# A nanobody interface with a bacterial carrier domain

The target is a bacterial carrier domain-containing protein.

Target sequence: MEELLTKVRTAFQSAFSIDPQTVTIDTVPSDVPAWDSMGHVTLASSLEQAFGLTFDVDDLMAMEDVKSICRVVQSKLGQVQRA

Starting nanobody, numbered sequentially along its chain: QVQLQESGGGLVQAGGSLRLSCAASGNTSSIVETGWYRQAPGKERELVASIINEDVIEYADSVKGRFTISRDNAKNTVYLQMNSLKPEDTAVYYCAADDGLRPRRRGPGGDDFEYWGQGTQVTVSS

Co-folded model of the target and the binder:
């Protein structure tokens, strides 16, 4: 099965052109120069494409670090499967 | 509503091993994150390990290399394999789980987790 963190790392590479191996569960916006307000929107779009999801405003606000992104994505994947 | 039941605690000599289990029941499909927390007497509750899916795992620095968290989706059970135990690991160990329902609360010691077990005592003798 494809790993959740691996796909998240790929989205960071797509959004910010960074080495995905540098992205860890402890990564915060201050660790990634391109991850500013505009970068956050770009990253969210890359995550939507990678997972086939659509994020609302509350989802975007909850994505405070890489671990939080993983939690939001996992939650949204569970909602899609139940719907 | 989710119910969590810990098991596998006990008394063990330093250097020994224990495996804790956290069995979840109820609306388990809503669980997004499961974690193990511990609280020693006179100390604040602290994260030991947490898992999202099967592969997004966090450990406290004090247990890295010694403890392993894992998940059996078929049994709705999360495990904590504790090796090379030290007297400092003595604590009540709690299983906690969080679902994707909103709102989510956050706080020190894992207050942001929605569901908690009753705890299981782990005692490591020198």
């Amino acid at each position: 099965m494809e790993e959740l963190l691996t796909k998240v790392r790929t989205a960071f590479q797509s959004a910010f052109s960074i080495d995905p191996q540098t992205v860890t569960i402890d990564t915060v916006p201050s660790d990634v120069p391109a991850w500013d307000s505009m970068g956050h929107v770009t990253l969210a779009s890359s995550l939507e494409q990678a997972f086939g999801l659509t994020f609302d405003v509350d989802d975007l606000m909850a994505m405070e670090d890489v671990k939080s992104i993983c939690r939001v994505v996992q939650s949204k994947l569970g909602q899609v499967q139940r719907a | 509503q989710v119910q969590l039941q810990e098991s596998g605690g006990g008394l063990v000599q330093a250097g020994g091993s224990l495996r804790l289990s956290c069995a979840a029941s109820g609306n388990t499909s809503s669980i997004v994150e499961t974690g193990w927390y511990r609280q020693a007497p006179g100390k604040e509750r602290e994260l030991v390990a947490s898992i999202i899916n099967e592969d997004v795992i966090e450990y406290a620095d004090s247990v890295k290399g010694r403890f392993t968290i894992s998940r059996d989706n078929a049994k709705n059970t999360v495990y904590l394999q504790m090796n090379s135990l030290k007297p400092e690991d003595t604590a009540v160990y709690y299983c906690a789980a969080d679902d994707g329902l909103r709102p989510r609360r956050r706080g020190p010691g894992g207050d942001d987790f929605e569901y908690w077990g009753q705890g299981t005592q782990v005692t490591v003798s020198s």

All structures and binding effects here are computed, not measured, and may be mistaken.

## The CDR loops and the target's helices

With p.Ser30Gly + p.Leu101Tyr in place, the target is predicted to be engaged about as well as by the starting design, which remains the template. Binder position 30 in CDR1 only brushes target Arg82 before and after, while binder Ser29 loses its backbone hydrogen bond to that arginine. In CDR3, Leu101 has no lasting contact, and the tyrosine merely grazes target Ser75 and Gln79.

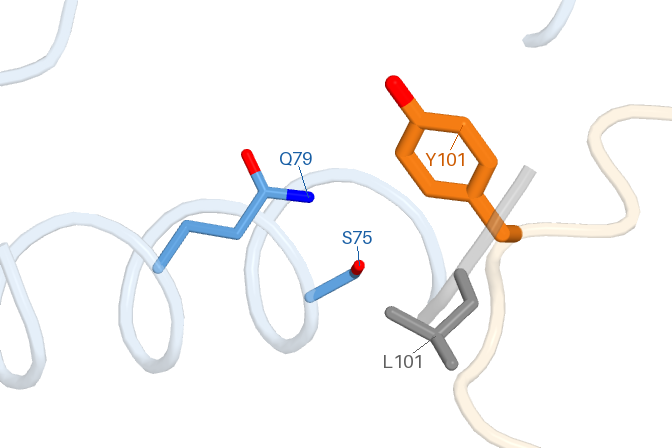
Binder p.Leu101Tyr near target Ser75 and Gln79, with the old side chain gray, the new one orange and target residues blue. Here and below, any dashes link polar atoms that lie close in one sampled model; the text follows the consensus of the predictions, so the two can differ.

For p.Asn53Tyr + p.Val56Ala + p.Arg106Phe, the affinity prediction is a steep decline from the template. No reliable complex emerges. In the template's CDR2, Asn53 rests on target Leu4, and Val56 covers Leu4, Leu5 and Cys70. Alanine would leave that hydrophobic patch underfilled, which may outweigh relieving the repulsion between binder Arg106 and target Arg71.

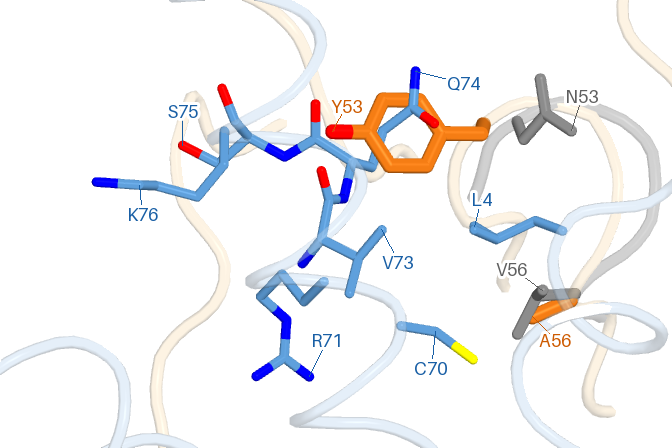
Binder p.Val56Ala and p.Asn53Tyr laid onto the template pose, with target residues including Leu4 and Cys70.

With p.Ser29Gly + p.Asp55Thr, predicted affinity falls. The pose becomes uncertain. Binder Asp55 normally lies against target Glu3 and Leu4 and hydrogen-bonds to the backbone of Leu4 and Leu5. Exposed amides at the start of a helix suit a carboxylate, and threonine probably substitutes poorly, although glycine at 29 may also loosen CDR1.

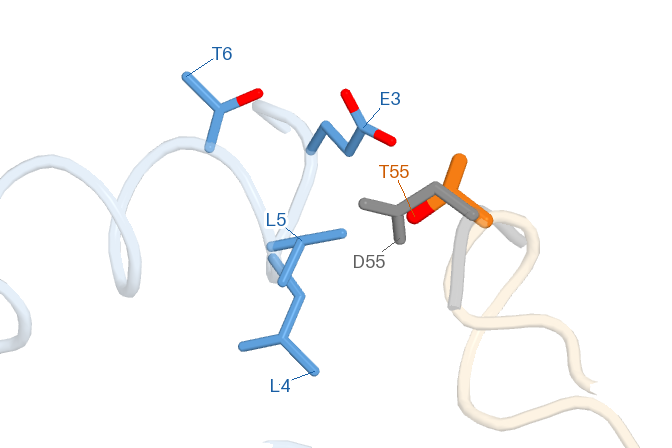
Binder p.Asp55Thr beside target Glu3, Leu4, Leu5 and Thr6.

Taken together, p.Ile52Gly + p.Arg104Tyr appear to disfavor predicted binding strongly. Binder Ile52 in CDR2 lies across target Lys67, Arg71 and Gln74, whose long side chains offer nonpolar surface. Glycine removes that packing, plausibly explaining why the mutant finds no dependable pose despite shedding the positive charge of binder Arg104 beside target Arg71.

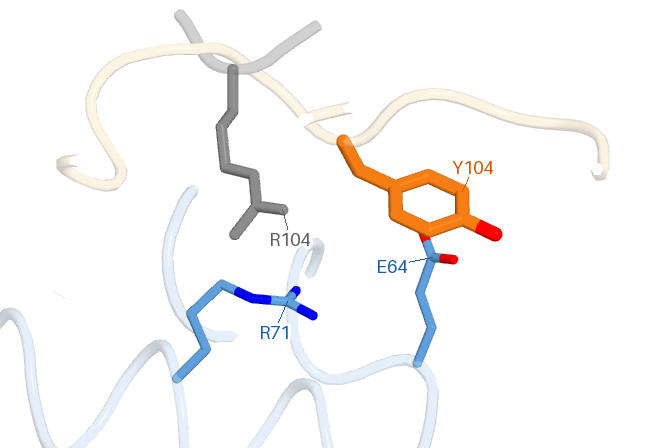
Binder p.Arg104Tyr laid onto the template pose near target Glu64 and Arg71.

The pair p.Ser29Thr + p.Ile57Ala appears highly detrimental to modelled binding. Its placement is uncertain, and the old contacts do little to explain why: binder Ser29 bonds to target Arg82 only through backbone, and Ile57 in CDR2 just skims target Ile25.

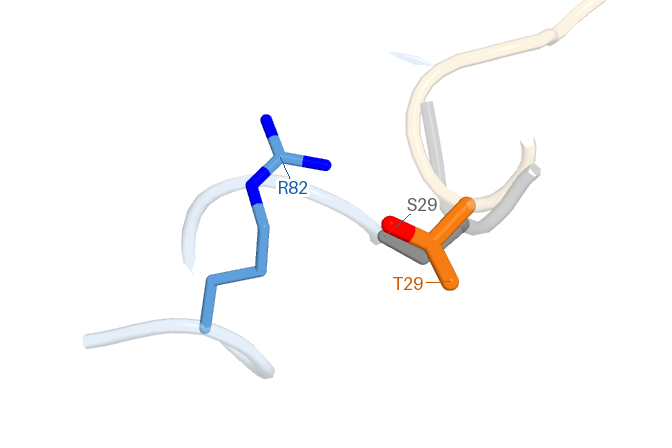
Binder p.Ser29Thr near target Arg82.

The mutant p.Val56Ile + p.Ile57Leu + p.Glu58Asp is classed as affinity-reducing in the prediction. Binder Ile56 retains valine's partners, Leu57 still skims target Ile25, and Asp58 keeps the salt bridge to target Lys67. However, binder Ile52 slips off target Lys67, binder Asn53 leaves target Leu4, and the bond to target Arg82 disappears, while binder Asp55 gains contact with target Glu2. Even conservative replacements seem able to unsettle CDR2.

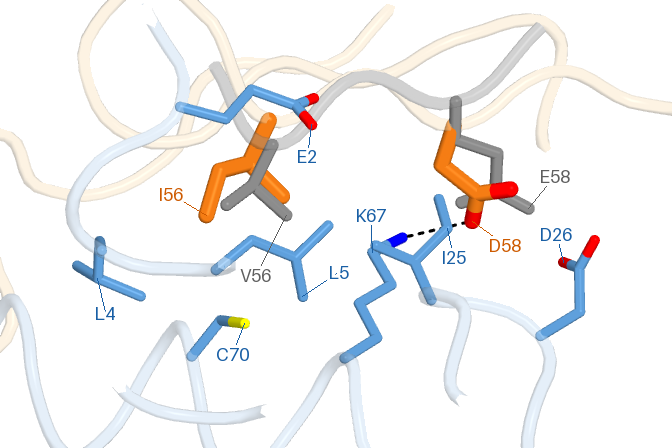
Binder p.Val56Ile and p.Glu58Asp among target residues including Leu4, Leu5, Ile25, Lys67 and Cys70.

With p.Thr34Tyr + p.Val56Ile + p.Glu114Arg in place, modelled engagement is far worse than with the template. The complex cannot be placed reliably. Binder Thr34 in CDR1 and Glu114 in CDR3 have no lasting target contact. Isoleucine at 56 has already proved compatible with a pose, so the bulky Tyr34 may be disturbing the binder's own structure.

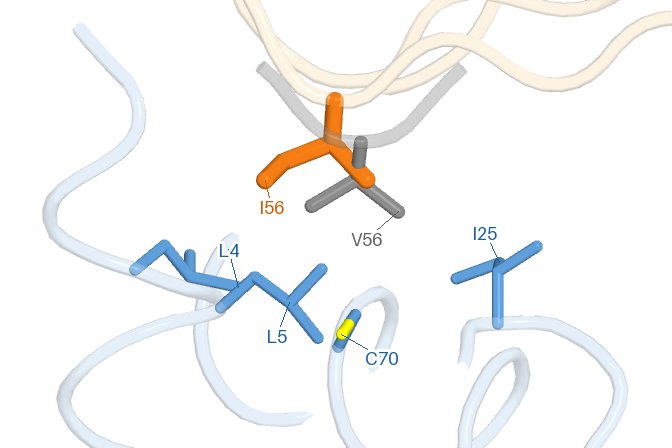
Binder p.Val56Ile beside target Leu4, Leu5, Ile25 and Cys70.

## CDR3 and the interface rim

For p.Ser29Glu + p.Arg102Tyr, the affinity prediction is an improvement, and this mutant becomes the template. Binder Glu29 trades the backbone bond with target Arg82 for a glancing touch, and neither residue at 102 holds the target steadily. Binder Arg105 gains a salt bridge to target Glu64. Removing a positive charge may help CDR3 settle near target Arg71.

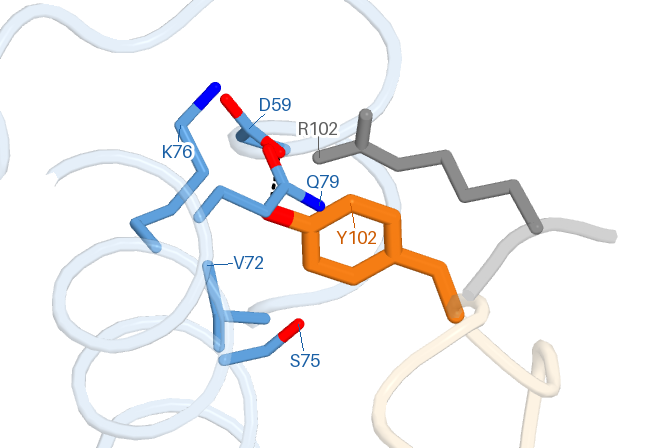
Binder p.Arg102Tyr, with the earlier binder overlaid on the new pose, near target Asp59, Val72, Ser75, Lys76 and Gln79.

With p.Glu29Ser + p.Ile57Leu + p.Leu101Tyr, predicted affinity rises. The template now carries Leu57, Tyr101 and Tyr102, with Ser29 restored. The contacts do not account for the gain: binder Ser29 and Tyr101 have no steady partner, and Leu57 only skims target Ile25. The salt bridge to target Glu64 is lost, as is the packing of binder Arg106 on target Arg71.

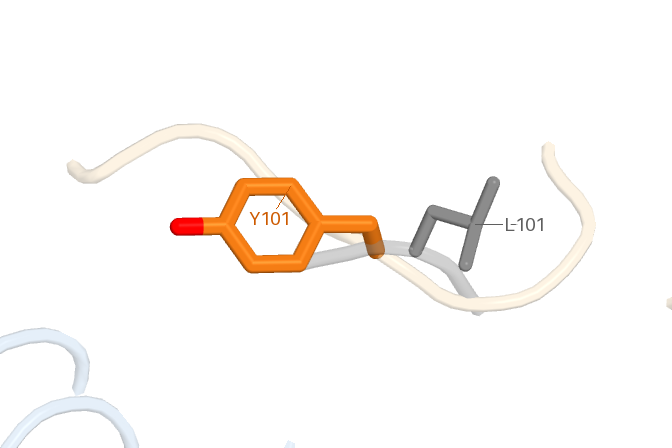
Binder p.Leu101Tyr, with no target residue close enough to show.

Taken together, p.Tyr102Glu + p.Glu114Arg appear to favor predicted binding, and both enter the template. Binder Tyr102, which had come to rest on target Arg71, gives way to a glutamate without lasting contact, and position 114 remains unengaged. Binder Ile52 gains packing on target Cys70, and the acidic pairing of binder Glu54 with target Glu2 gives way to one between binder Asp55 and target Glu3. In this template, binder Tyr101 sits against the target's helical surface, suggesting that the replacements act indirectly by rearranging CDR3.

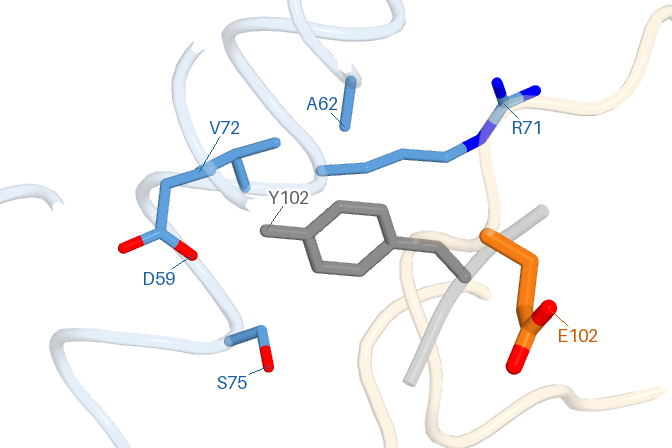
Binder p.Tyr102Glu near target Asp59, Ala62, Arg71, Val72 and Ser75.

## The CDR2 contacts and binder position 101

The combination p.Val32Leu + p.Asp55Tyr + p.Arg106Lys appears severely detrimental to computed binding. No convincing pose remains. Binder Val32 in CDR1 fits against target Arg71, Gln74 and Ser75, where leucine may be too long. Tyrosine at 55 removes the carboxylate that meets the target backbone, while lysine at 106 keeps a positive charge where arginine faced target Arg71.

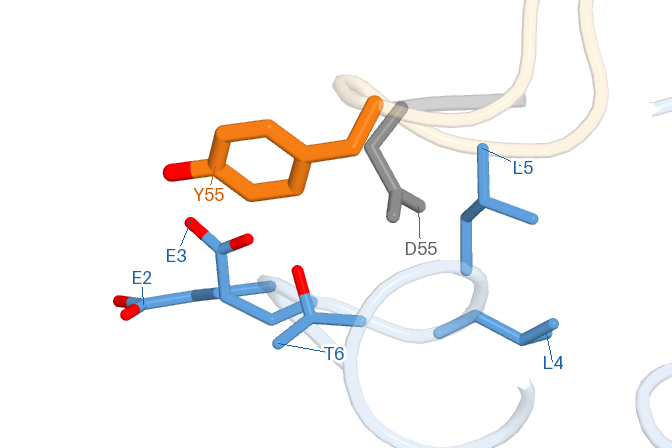
Binder p.Asp55Tyr laid onto the template pose beside target Glu2 through Thr6.

The mutant p.Leu57Met + p.Tyr101Asn is predicted to be strongly affinity-reducing. Binder Tyr101 hydrogen-bonds to target Asp59 and lies against Asp59, Ala62, Arg71, Val72 and Ser75; the smaller asparagine keeps none of these contacts. Met57 skims target Ile25 as leucine does, while packing on Ile25 passes from binder Glu58 to Val56. Loss of the aromatic ring and its hydroxyl is the likelier cause.

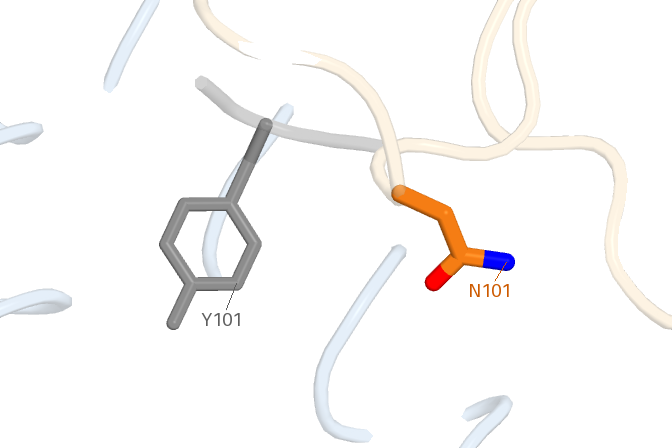
Binder p.Tyr101Asn, with the template overlaid on the new pose and no target residue close enough to show.

With p.Ser50Asn + p.Pro103Gly in place, the target is expected to be engaged much less well. The binding geometry becomes uncertain. Binder Ser50 in CDR2 hydrogen-bonds to target Lys67, and a larger group may not fit there. Binder Pro103 has no steady contact, but exchanging it for flexible glycine could unsettle CDR3.

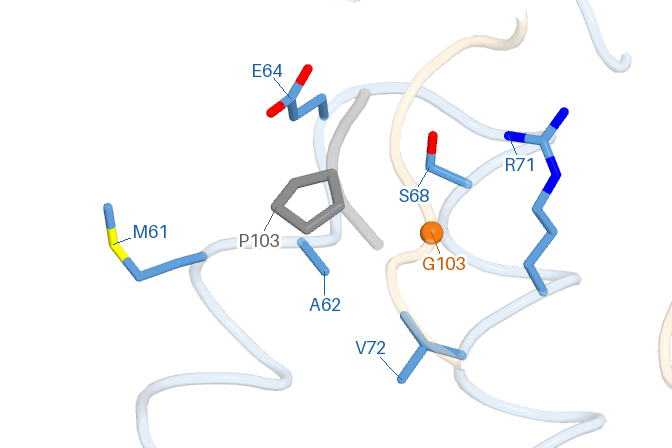
Binder p.Pro103Gly laid onto the template pose near target residues including Ala62, Glu64 and Arg71.

For p.Ser50Tyr + p.Ile52Leu + p.Asp55Ile, the affinity prediction is a sharp decline. Without a reliable pose, the old contacts are the only guide. Binder Tyr50 could crowd target Lys67, Leu52 reshapes the side chain covering target Cys70 and Arg71, and the Ile55 side chain cannot accept hydrogen bonds from the target backbone.

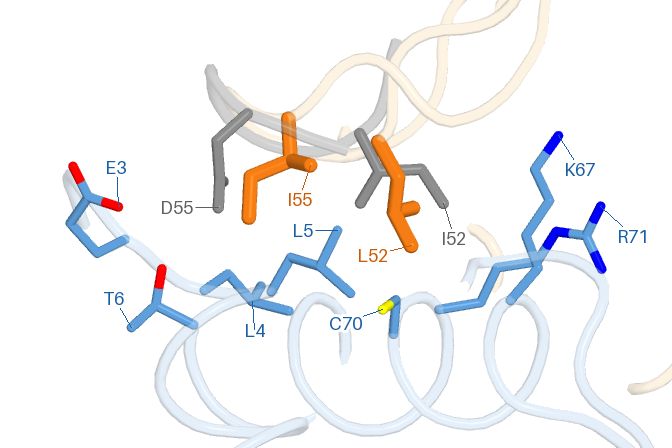
Binder p.Asp55Ile and p.Ile52Leu laid onto the template pose, with target residues including Leu4, Leu5, Lys67, Cys70 and Arg71.

With p.Asp55Glu + p.Tyr101Arg, predicted affinity falls steeply. No stable placement is found. Binder Glu55 keeps the charge but may overreach the backbone of target Leu4 and Leu5. Binder Arg101 could pair with target Asp59, yet it gives up the ring and would bring positive charge toward target Arg71.

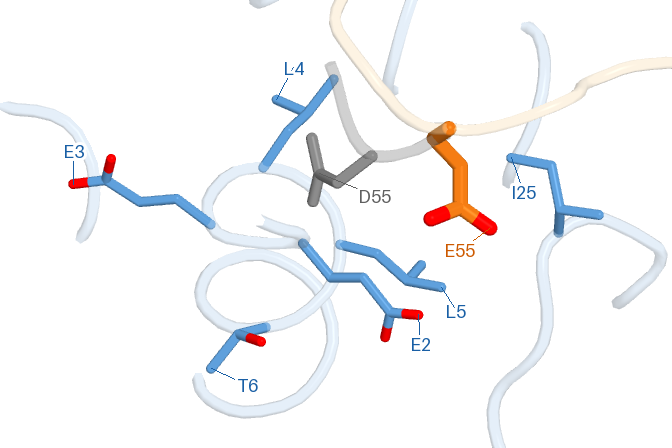
Binder p.Asp55Glu beside target Glu2 through Thr6 and Ile25.

Taken together, p.Ile31Ala + p.Leu57Phe appear to disfavor modelled binding markedly. The pose is unreliable, although binder Ile31 in CDR1 only grazes target Gln74, and Leu57 only skims target Ile25. Such light contacts do not explain the loss; these residues may instead support the loops.

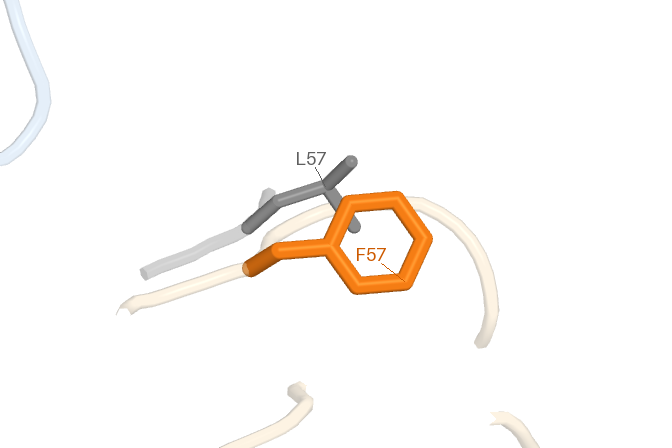
Binder p.Leu57Phe, with no target residue close enough to show.

The combination p.Ser50Asp + p.Asp55Tyr + p.Tyr101Leu appears highly detrimental to predicted binding. It yields no trustworthy complex. Binder Asp50 might attract target Lys67, but would join binder Glu33 and Glu58, which already pair with it. Meanwhile, Tyr55 gives up the carboxylate facing the target backbone, and Leu101 lacks the hydroxyl that reaches target Asp59.

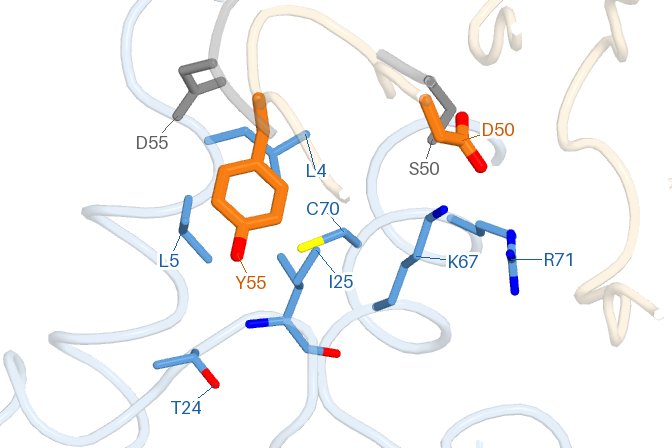
Binder p.Asp55Tyr and p.Ser50Asp laid onto the template pose, with target residues including Leu4, Leu5 and Lys67.

## The interface as a whole

The best design carries p.Ile57Leu + p.Leu101Tyr + p.Arg102Glu + p.Glu114Arg. It is predicted to bind far better than the starting nanobody, with a confidently modelled interface.

Final sequence: QVQLQESGGGLVQAGGSLRLSCAASGNTSSIVETGWYRQAPGKERELVASIINEDVLEYADSVKGRFTISRDNAKNTVYLQMNSLKPEDTAVYYCAADDGYEPRRRGPGGDDFRYWGQGTQVTVSS

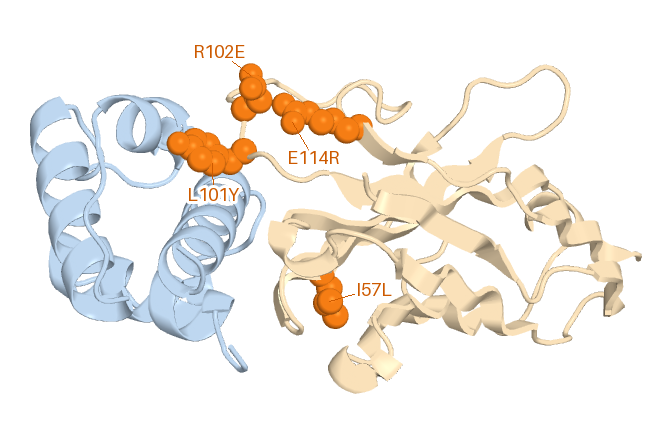
The final complex, with the target pale blue, the binder pale orange and side chains that differ from the start as orange spheres.

The predictions favor a binder built around CDR2. Its Asp55 offers a short carboxylate to the backbone of target Leu4 and Leu5, despite nearby Glu3, and its Asn53 bonds to the backbone of target Met1. Compact, branched hydrophobic residues at binder positions 32, 52 and 56 cover target Leu4, Leu5, Cys70, Arg71, Gln74 and Ser75. Target Lys67 is met by the binder's small, polar Ser50 and acidic Glu33 and Glu58, with Glu33 also pairing with target Arg71. Binder position 101 favors tyrosine, provided CDR3 lets it reach target Asp59 and the neighboring helical surface.

The predictions argue against replacing binder Asp55, enlarging Ser50, shrinking Ile52 or Val56, or removing Tyr101 once it is seated. Light contact is no guarantee that a position can change freely. Because every mutant combines replacements, these preferences are inferences and not isolated effects.